# Designing a minibinder for FlgN

The target is the flagellar protein FlgN from Bacillales.

Target sequence: MSAQALIEVLKKQLKLHGSLLQLAQEKTGILKKGELDALNEAMKNEQKHIAAIQLLENKRGQIVAGMIPGKQNASLQDCMPHLSPEEREEAEHIQHQLAGLLFELKYLNELNQSLIDQSMQYVFMNLDLLMPSDRVNYQKDPDDEDSGPSISLFDSKA

Starting binder sequence: SYRGRVLAHNYRKAIKKLESFRELYLIAIAQSDDEDNKKRERQIKRIEKEMKLAKKELKKAEAAA

Predicted structure:
Amino acid sequence: MSAQALIEVLKKQLKLHGSLLQLAQEKTGILKKGELDALNEAMKNEQKHIAAIQLLENKRGQIVAGMIPGKQNASLQDCMPHLSPEEREEAEHIQHQLAGLLFELKYLNELNQSLIDQSMQYVFMNLDLLMPSDRVNYQKDPDDEDSGPSISLFDSKA
Amino acid sequence: SYRGRVLAHNYRKAIKKLESFRELYLIAIAQSDDEDNKKRERQIKRIEKEMKLAKKELKKAEAAA
Repeated sequence: MSAQALIEVLKKQLKLHGSLLQLAQEKTGILKKGELDALNEAMKNEQKHIAAIQLLENKRGQIVAGMIPGKQNASLQDCMPHLSPEEREEAEHIQHQLAGLLFELKYLNELNQSLIDQSMQYVFMNLDLLMPSDRVNYQKDPDDEDSGPSISLFDSKA
Repeated sequence: SYRGRVLAHNYRKAIKKLESFRELYLIAIAQSDDEDNKKRERQIKRIEKEMKLAKKELKKAEAAA
């Protein structure tokens, strides 16, 4: 019973991470096109997936704790001796697939982060062109690799 | 005036984009480790500062419209 509940949670985690990967792929296209409404909708879906994954992680933790009472901070690996050979093989297979999805998600999230930073730089540059030239230079973050001039060369006043 | 309306439009557009980018950074923090998140938090602070300045200029542009 507890072992079967663990397998079902693992299957749901795999499915949700697959969906999250698809959302990350869609987000890349949306960022390249600059479609703000589509971006906001993708963000809402992403937040829902993240929340659902957190709930599943909590549920998995409860199942694991019930399988090894008295062990503080019991891990999924600690549960493996308590699984049948078939259950252990299935859990290991799901873990392997999940690791692959997490690796792909990490890559896409890094790509999307770069696109976000790039798009933000364009917004800052546009604001610099619009704003009066009396801005102070020290307001820029010293760790920002995309640092541009802190002084506006264009004044939009008529 | 036409100039005031054009400026107000451009500031509103930039502010909406910055609000969305701020949310994107918050979502990324929920998915990421501590070290990258310090950089993302600094970007959020920069976004908030630029939005404050842009909102101030928007009010001026609306008054001139």

All structures and binding effects described here are predicted by computation, not measured in a laboratory.

## Variant 1

If the starting binder carried N to P at position 10, L to I at 18 and Q to S at 31, would it bind more strongly?

Result: No, predicted binding weakens sharply. P10 still meets target L130, and I18 still meets target V123 and F124, but S31 only grazes target I50 and the binder shifts. Proline may disrupt the first helix, though no swap is tested alone. The starting design remains the running best.

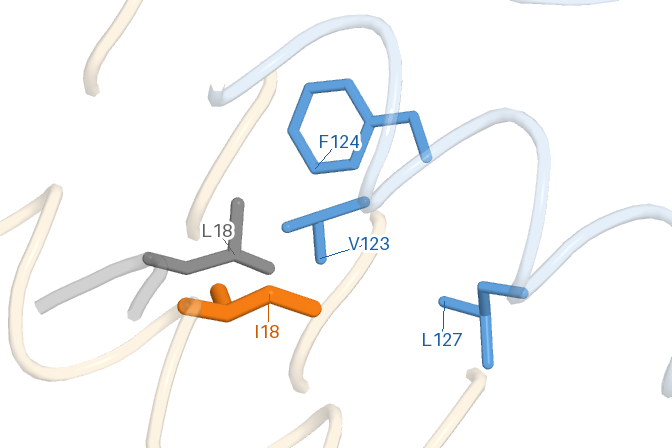
L to I at position 18 beside target V123, F124 and L127, with the old side chain gray, the new one orange and target residues blue. Only one of the repeated predictions is pictured each time, with dashes for its possible hydrogen bonds; the text follows the consensus of the predictions, so the two can differ.

## Variant 2

Suppose K to M at position 17 were introduced. What would happen to binding?

Result: It would likely improve. In the first helix, K17 touches target V123, while M17 also reaches target L36. An uncharged side chain probably suits these nonpolar neighbors better. This variant becomes the running best.

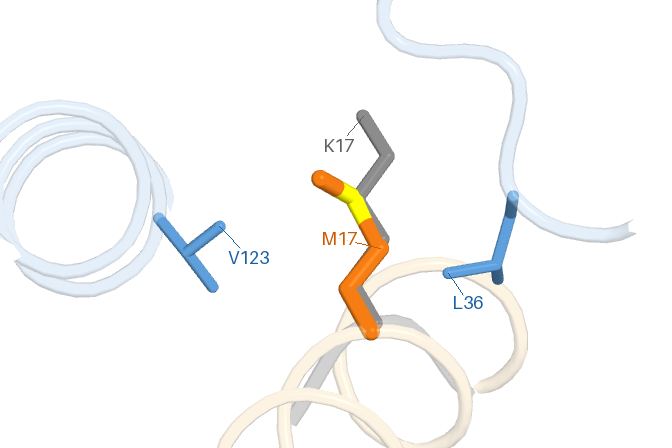
K to M at position 17, with target L36 and V123.

## Variant 3

Is L to R at position 53 tolerated without loss of affinity?

Result: Yes, predicted affinity is about unchanged. Either residue rests against target M131 from the second helix, arginine perhaps using its hydrocarbon stem. The swap is not kept.

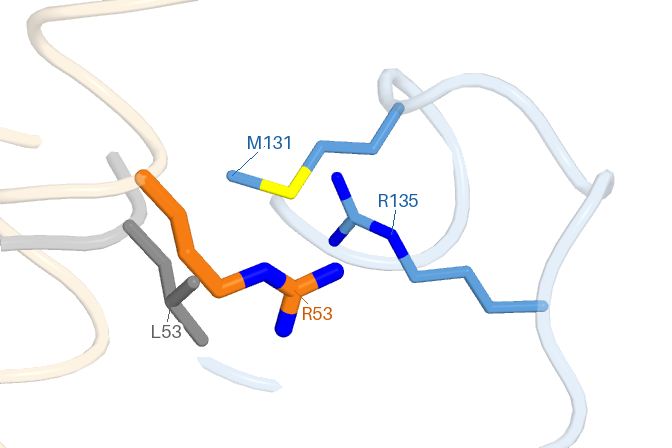
L to R at position 53, with target M131 and R135.

## Variant 4

Predict how affinity shifts with L to V at position 7, F to K at 21 and R to L at 46.

Result: Downward; affinity likely drops steeply, and no reliable binding arrangement emerges. In the running best, F21 lies against target S119, M120 and V123. A charge in that largely nonpolar patch is a plausible cause, but the other swaps may contribute. None is kept.

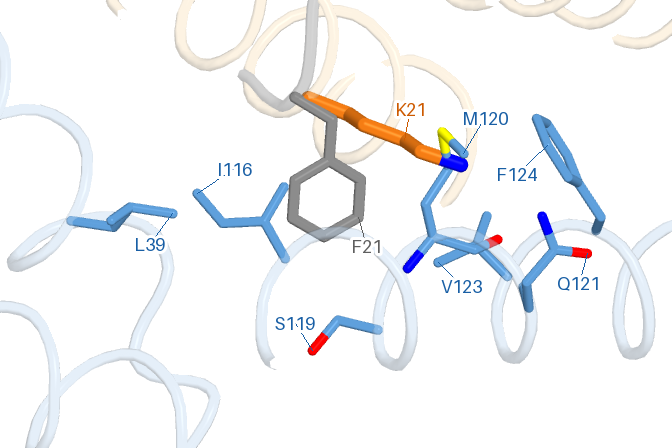
F to K at position 21, overlaid on the earlier design's pose, with target residues including S119, M120 and V123.

## Variant 5

What is the expected affinity change for E to Q at position 23?

Result: None to speak of. Q23 keeps the contact with target M43 but loses the hydrogen bond to target Q47, suggesting that this bond matters little. E23 stays.

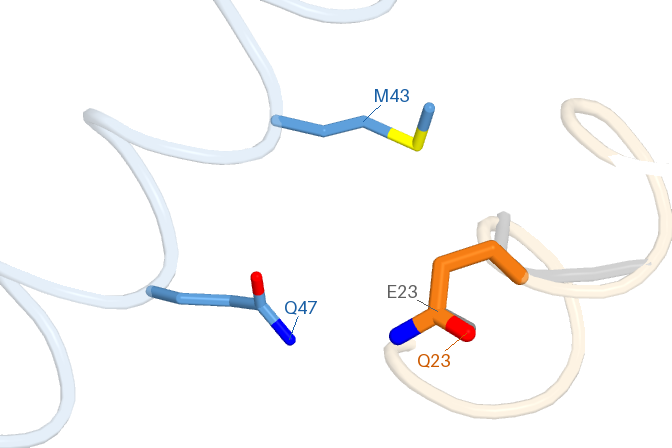
E to Q at position 23, with target M43 and Q47 and the old binder overlaid on the new pose.

## Variant 6

If the binder carried L to F at position 7, would binding get stronger?

Result: No, predicted binding stays about the same. L7 only brushes target L130. The larger ring makes fuller contact to no evident benefit, so L7 stays.

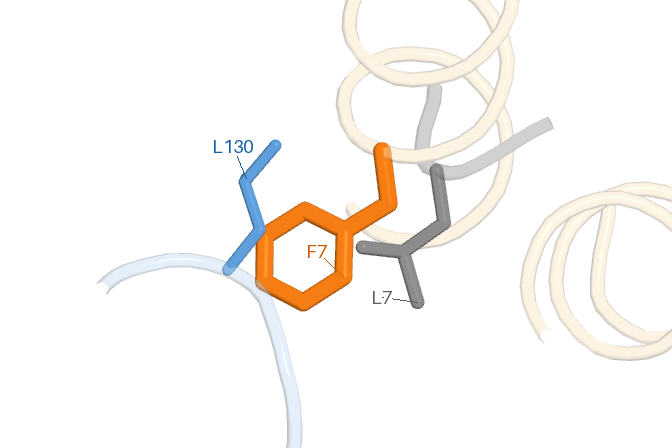
L to F at position 7, with target L130.

## Variant 7

Suppose F to L at position 21 were introduced. What would happen to binding?

Result: Probably little change. L21 retains target S119, M120 and V123 and adds L36, while binder S20 loses its hydrogen bond to target N40. A sizable nonpolar side chain seems sufficient, even without a ring. F21 stays.

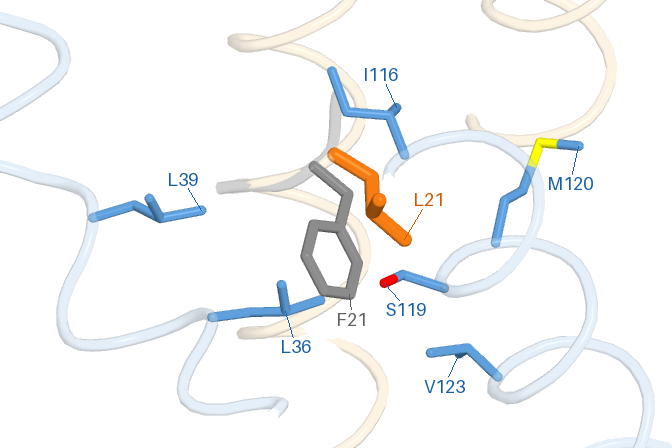
F to L at position 21, with target residues including L36, S119, M120 and V123.

## Variant 8

Are F to N at position 21, Q to A at 31 and K to Y at 60 tolerated together?

Result: No, much of the predicted affinity is lost. N21 touches target I116 and M120 but leaves S119 and V123, A31 scarcely reaches target I50, and position 60 has no lasting contact either way. The binder shifts, and its Y25 and Q43 lose target M120. A small polar residue at 21 may be responsible, but it is not tested alone. The running best stands.

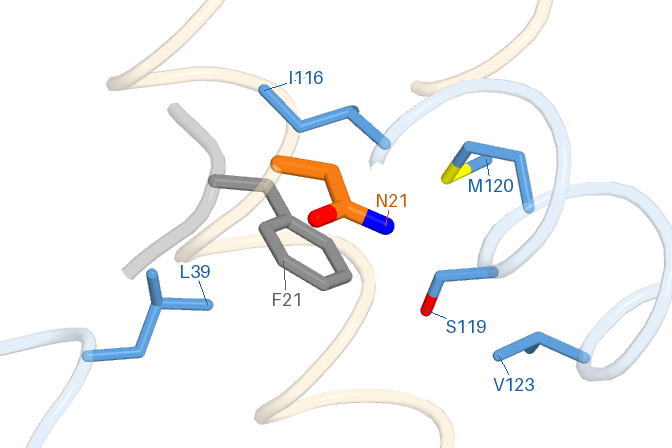
F to N at position 21, with target residues including I116, S119, M120 and V123.

## Variant 9

Predict the direction in which M to Y at position 17 shifts affinity.

Result: Neither direction; affinity is likely unchanged. Y17 keeps target L36 and V123, adds F154 and hydrogen-bonds to the backbone of target G34. Losses elsewhere, including binder L18's contact with target F124, may offset these gains. M17 stays.

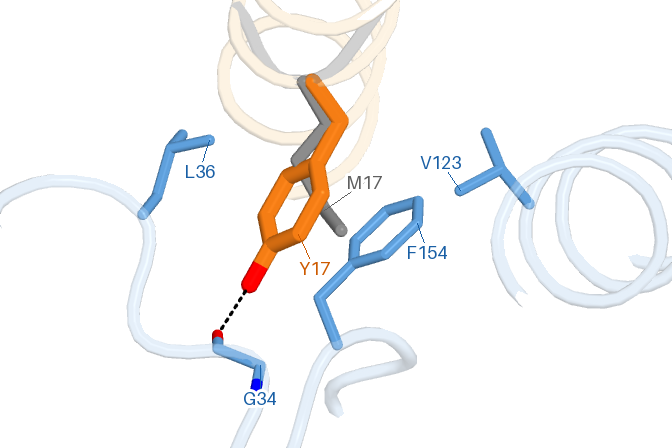
M to Y at position 17, with target G34, L36, V123 and F154 and the old binder overlaid on the new pose.

## Variant 10

What is the expected affinity change for I to A at position 27?

Result: A decrease. From the first helix, I27 nestles against target M43, E46 and Q47, whereas alanine only skims Q47. Isoleucine's branched, nonpolar bulk probably covers this stretch of target helix in a way a methyl group cannot. I27 stays.

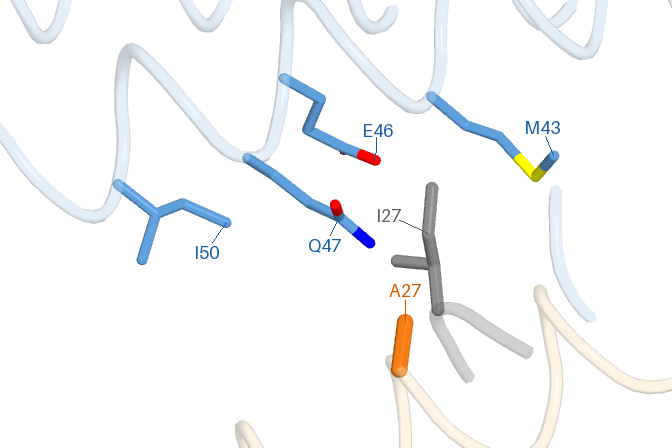
I to A at position 27, with target M43, E46, Q47 and I50.

## Variant 11

If the binder carried L to A at position 24, R to M at 46 and E to Y at 50, would binding get stronger?

Result: Yes, it is predicted to strengthen. In the second helix, E50 touches target F124 but sits near the like-charged target D128. Y50 removes that possible repulsion, hydrogen-bonds to D128 and spreads across target F124, L127 and M131. M46 meets F124 as arginine does. A24 gives up most of leucine's contact with target L39, M43 and I116, while binder F21 gains I116. The credit belongs to the combination, which becomes the running best.

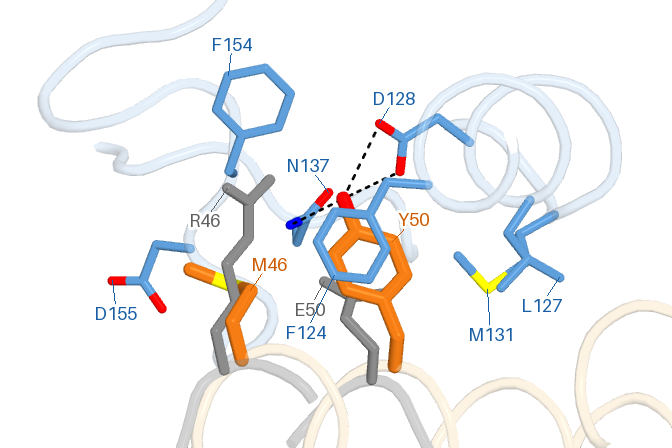
E to Y at position 50 and R to M at 46, with target residues including F124, L127, D128 and M131.

## Variant 12

Suppose K to E at position 49 were introduced. What would happen to binding?

Result: Probably very little. Neither residue makes lasting contact with the target, which may be why reversing the charge goes unnoticed. K49 stays.

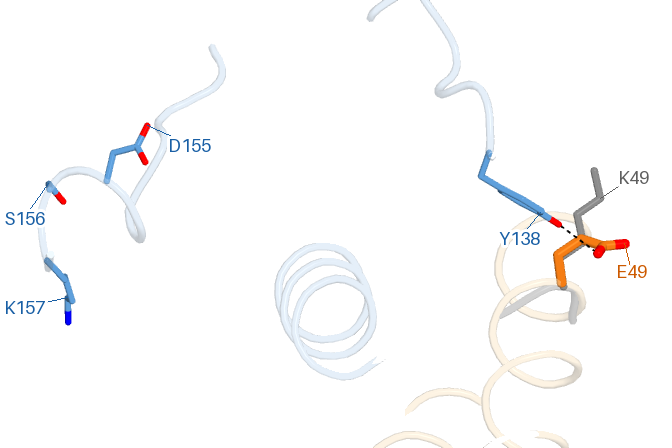
K to E at position 49, with target Y138, D155, S156 and K157.

## Variant 13

Are E to N at position 23, I to R at 27 and K to Q at 60 tolerated together?

Result: No, predicted affinity falls. N23 loses the hydrogen bond to target Q47 and hardly reaches M43. R27 keeps M43 and hydrogen-bonds to Q47, but loses target E46. Q60 replaces a like-charge encounter with target R135 by a hydrogen bond. The new polar contacts may not repay the lost packing, though the swaps cannot be separated. None is kept.

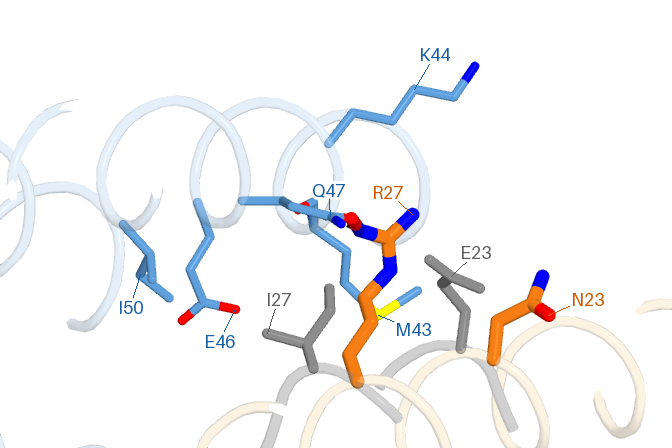
I to R at position 27 and E to N at 23, with target residues including M43, E46 and Q47.

## Variant 14

Predict how affinity shifts with F to L at position 21, M to R at 46 and Y to E at 50.

Result: Neither way; affinity is likely unchanged. L21 keeps target S119 and M120 but loses I116. R46 and E50 both meet target F124, and E50 trades tyrosine's wider contacts for a salt bridge with target R135. Undoing two swaps from variant 11 thus costs little here, which cautions against crediting Y50 alone. The running best stands.

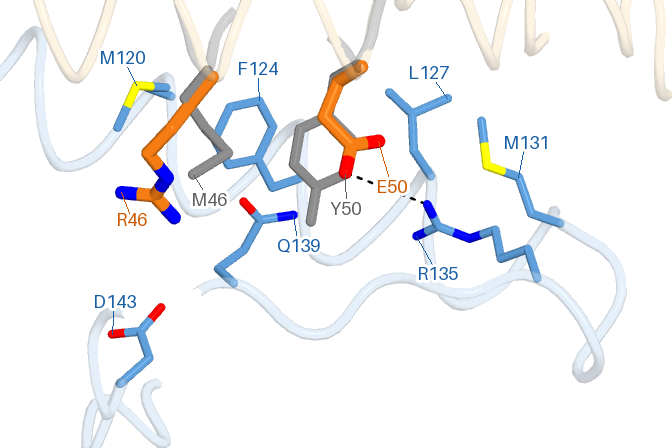
Y to E at position 50 and M to R at 46, with target residues including F124, L127, M131 and R135.

## Variant 15

What is the expected affinity change for I to Q at position 27, M to K at 46 and E to V at 57?

Result: A decrease. Q27 keeps only target Q47, while K46 still meets target F124. V57 loses glutamate's contacts with target loop residues M131 and P132, and its salt bridge to R135. The losses at 27 and 57 could each contribute. No swap is kept.

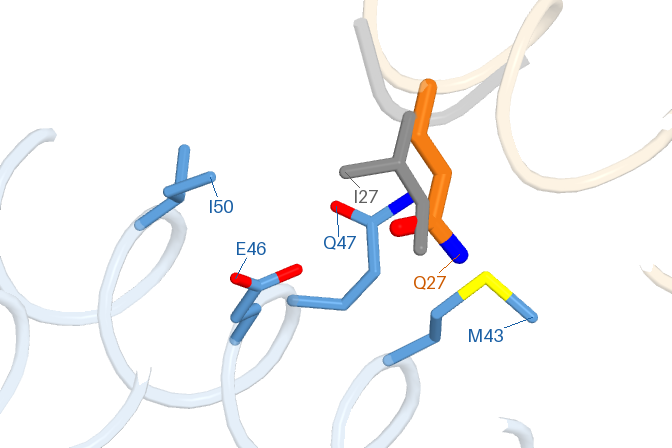
I to Q at position 27, with target M43, E46, Q47 and I50.

## Variant 16

If the binder carried Y to F at position 25, K to M at 49 and L to F at 53, would binding get stronger?

Result: No, predicted binding stays about level. F25 loses the hydrogen bond to target D117 but still lies against Q113, I116 and M120, hinting that the ring matters more than the hydroxyl. M49 makes no lasting contact, and F53 meets target M131 more fully than leucine. The running best stands.

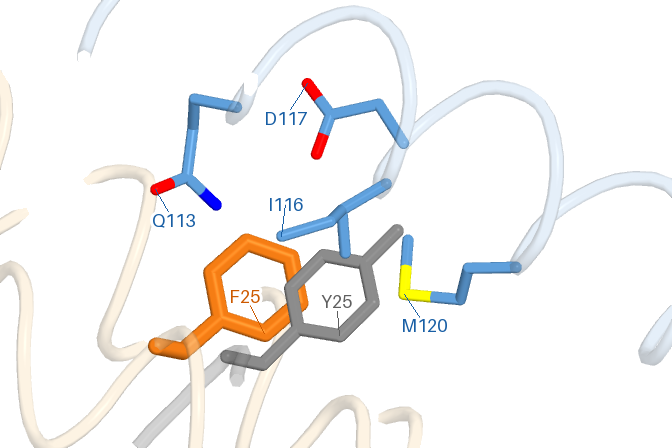
Y to F at position 25, with target Q113, I116, D117 and M120.

## Variant 17

Suppose Q to N at position 43, M to R at 46 and Y to Q at 50 were introduced. What would happen to binding?

Result: Probably little change. N43 keeps target M120, and R46 and Q50 keep target F124. Position 50 loses target L127, D128 and M131, while binder K16 gains a salt bridge to target D37 and binder R40 a hydrogen bond to target Q113. These may compensate, or Y50 may simply be dispensable. No swap is kept.

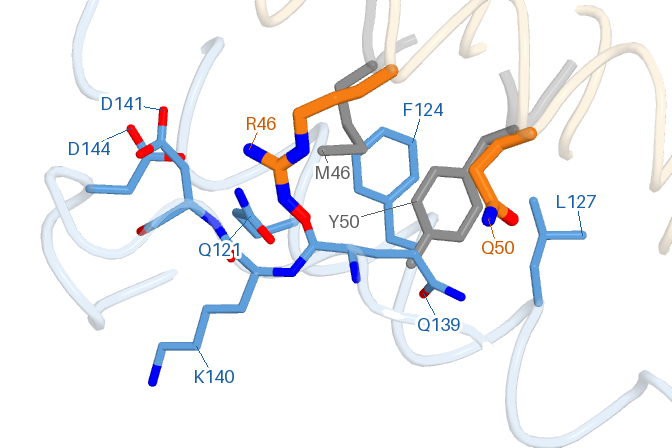
Y to Q at position 50 and M to R at 46, with target residues including F124 and L127.

## Variant 18

Is L to M at position 7 tolerated without loss of affinity?

Result: Yes, with predicted affinity about unchanged. Like phenylalanine, methionine reaches target L130 better than leucine does, yet this contact seems to add little. L7 stays.

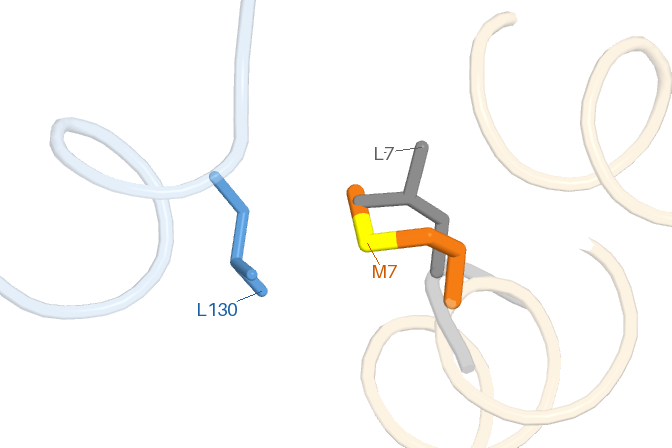
L to M at position 7, with target L130.

## Variant 19

Predict the direction in which F to Y at position 21 shifts affinity.

Result: Neither direction; affinity is likely unchanged. Y21 preserves the contacts with target I116, S119 and M120 and adds L39. The ring probably supplies the same nonpolar surface despite its hydroxyl. F21 stays.

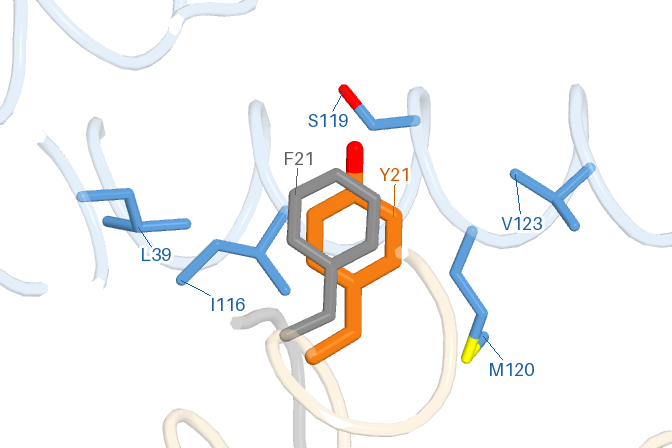
F to Y at position 21, with target residues including L39, I116, S119 and M120.

## What the predictions favor

The best design overall is variant 11, which carries M17, A24, M46 and Y50 and is predicted to bind better than the starting design.

Final binder sequence: SYRGRVLAHNYRKAIKMLESFREAYLIAIAQSDDEDNKKRERQIKMIEKYMKLAKKELKKAEAAA

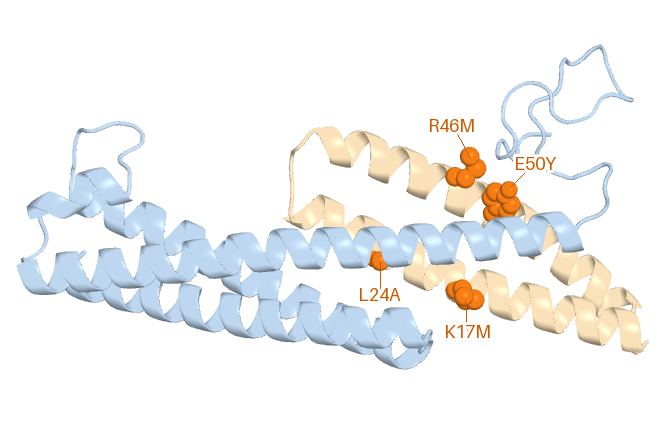
The final complex, with the target pale blue, the binder pale orange and side chains that differ from the start as orange spheres.

The predictions favor nonpolar coverage of target I116, M120, V123, F124, L127, L130 and M131. Binder Y11, A14, M17, L18, F21, Y25, M46, I47 and Y50 provide much of it, although several are never varied. Position 17 does better with methionine or tyrosine than with lysine. Position 21 accepts phenylalanine, leucine or tyrosine, and position 25 appears to accept either phenylalanine or tyrosine.

Against target M43, E46 and Q47, the predictions favor isoleucine at binder position 27, since every variant replacing it fares worse. Binder E57 is worth keeping beside target R135, though its role is not isolated. A24, M46 and Y50 help as a set, but positions 46 and 50 also tolerate long polar side chains. Positions 7, 49 and 53 show little preference among the residues tried.

The clearest change to avoid is shrinking I27. Lysine or asparagine at 21, proline at 10 and small residues at 31 are also suspect, appearing only in combinations with much weaker predicted binding. Extra contacts or hydrogen bonds alone do not reliably raise predicted affinity.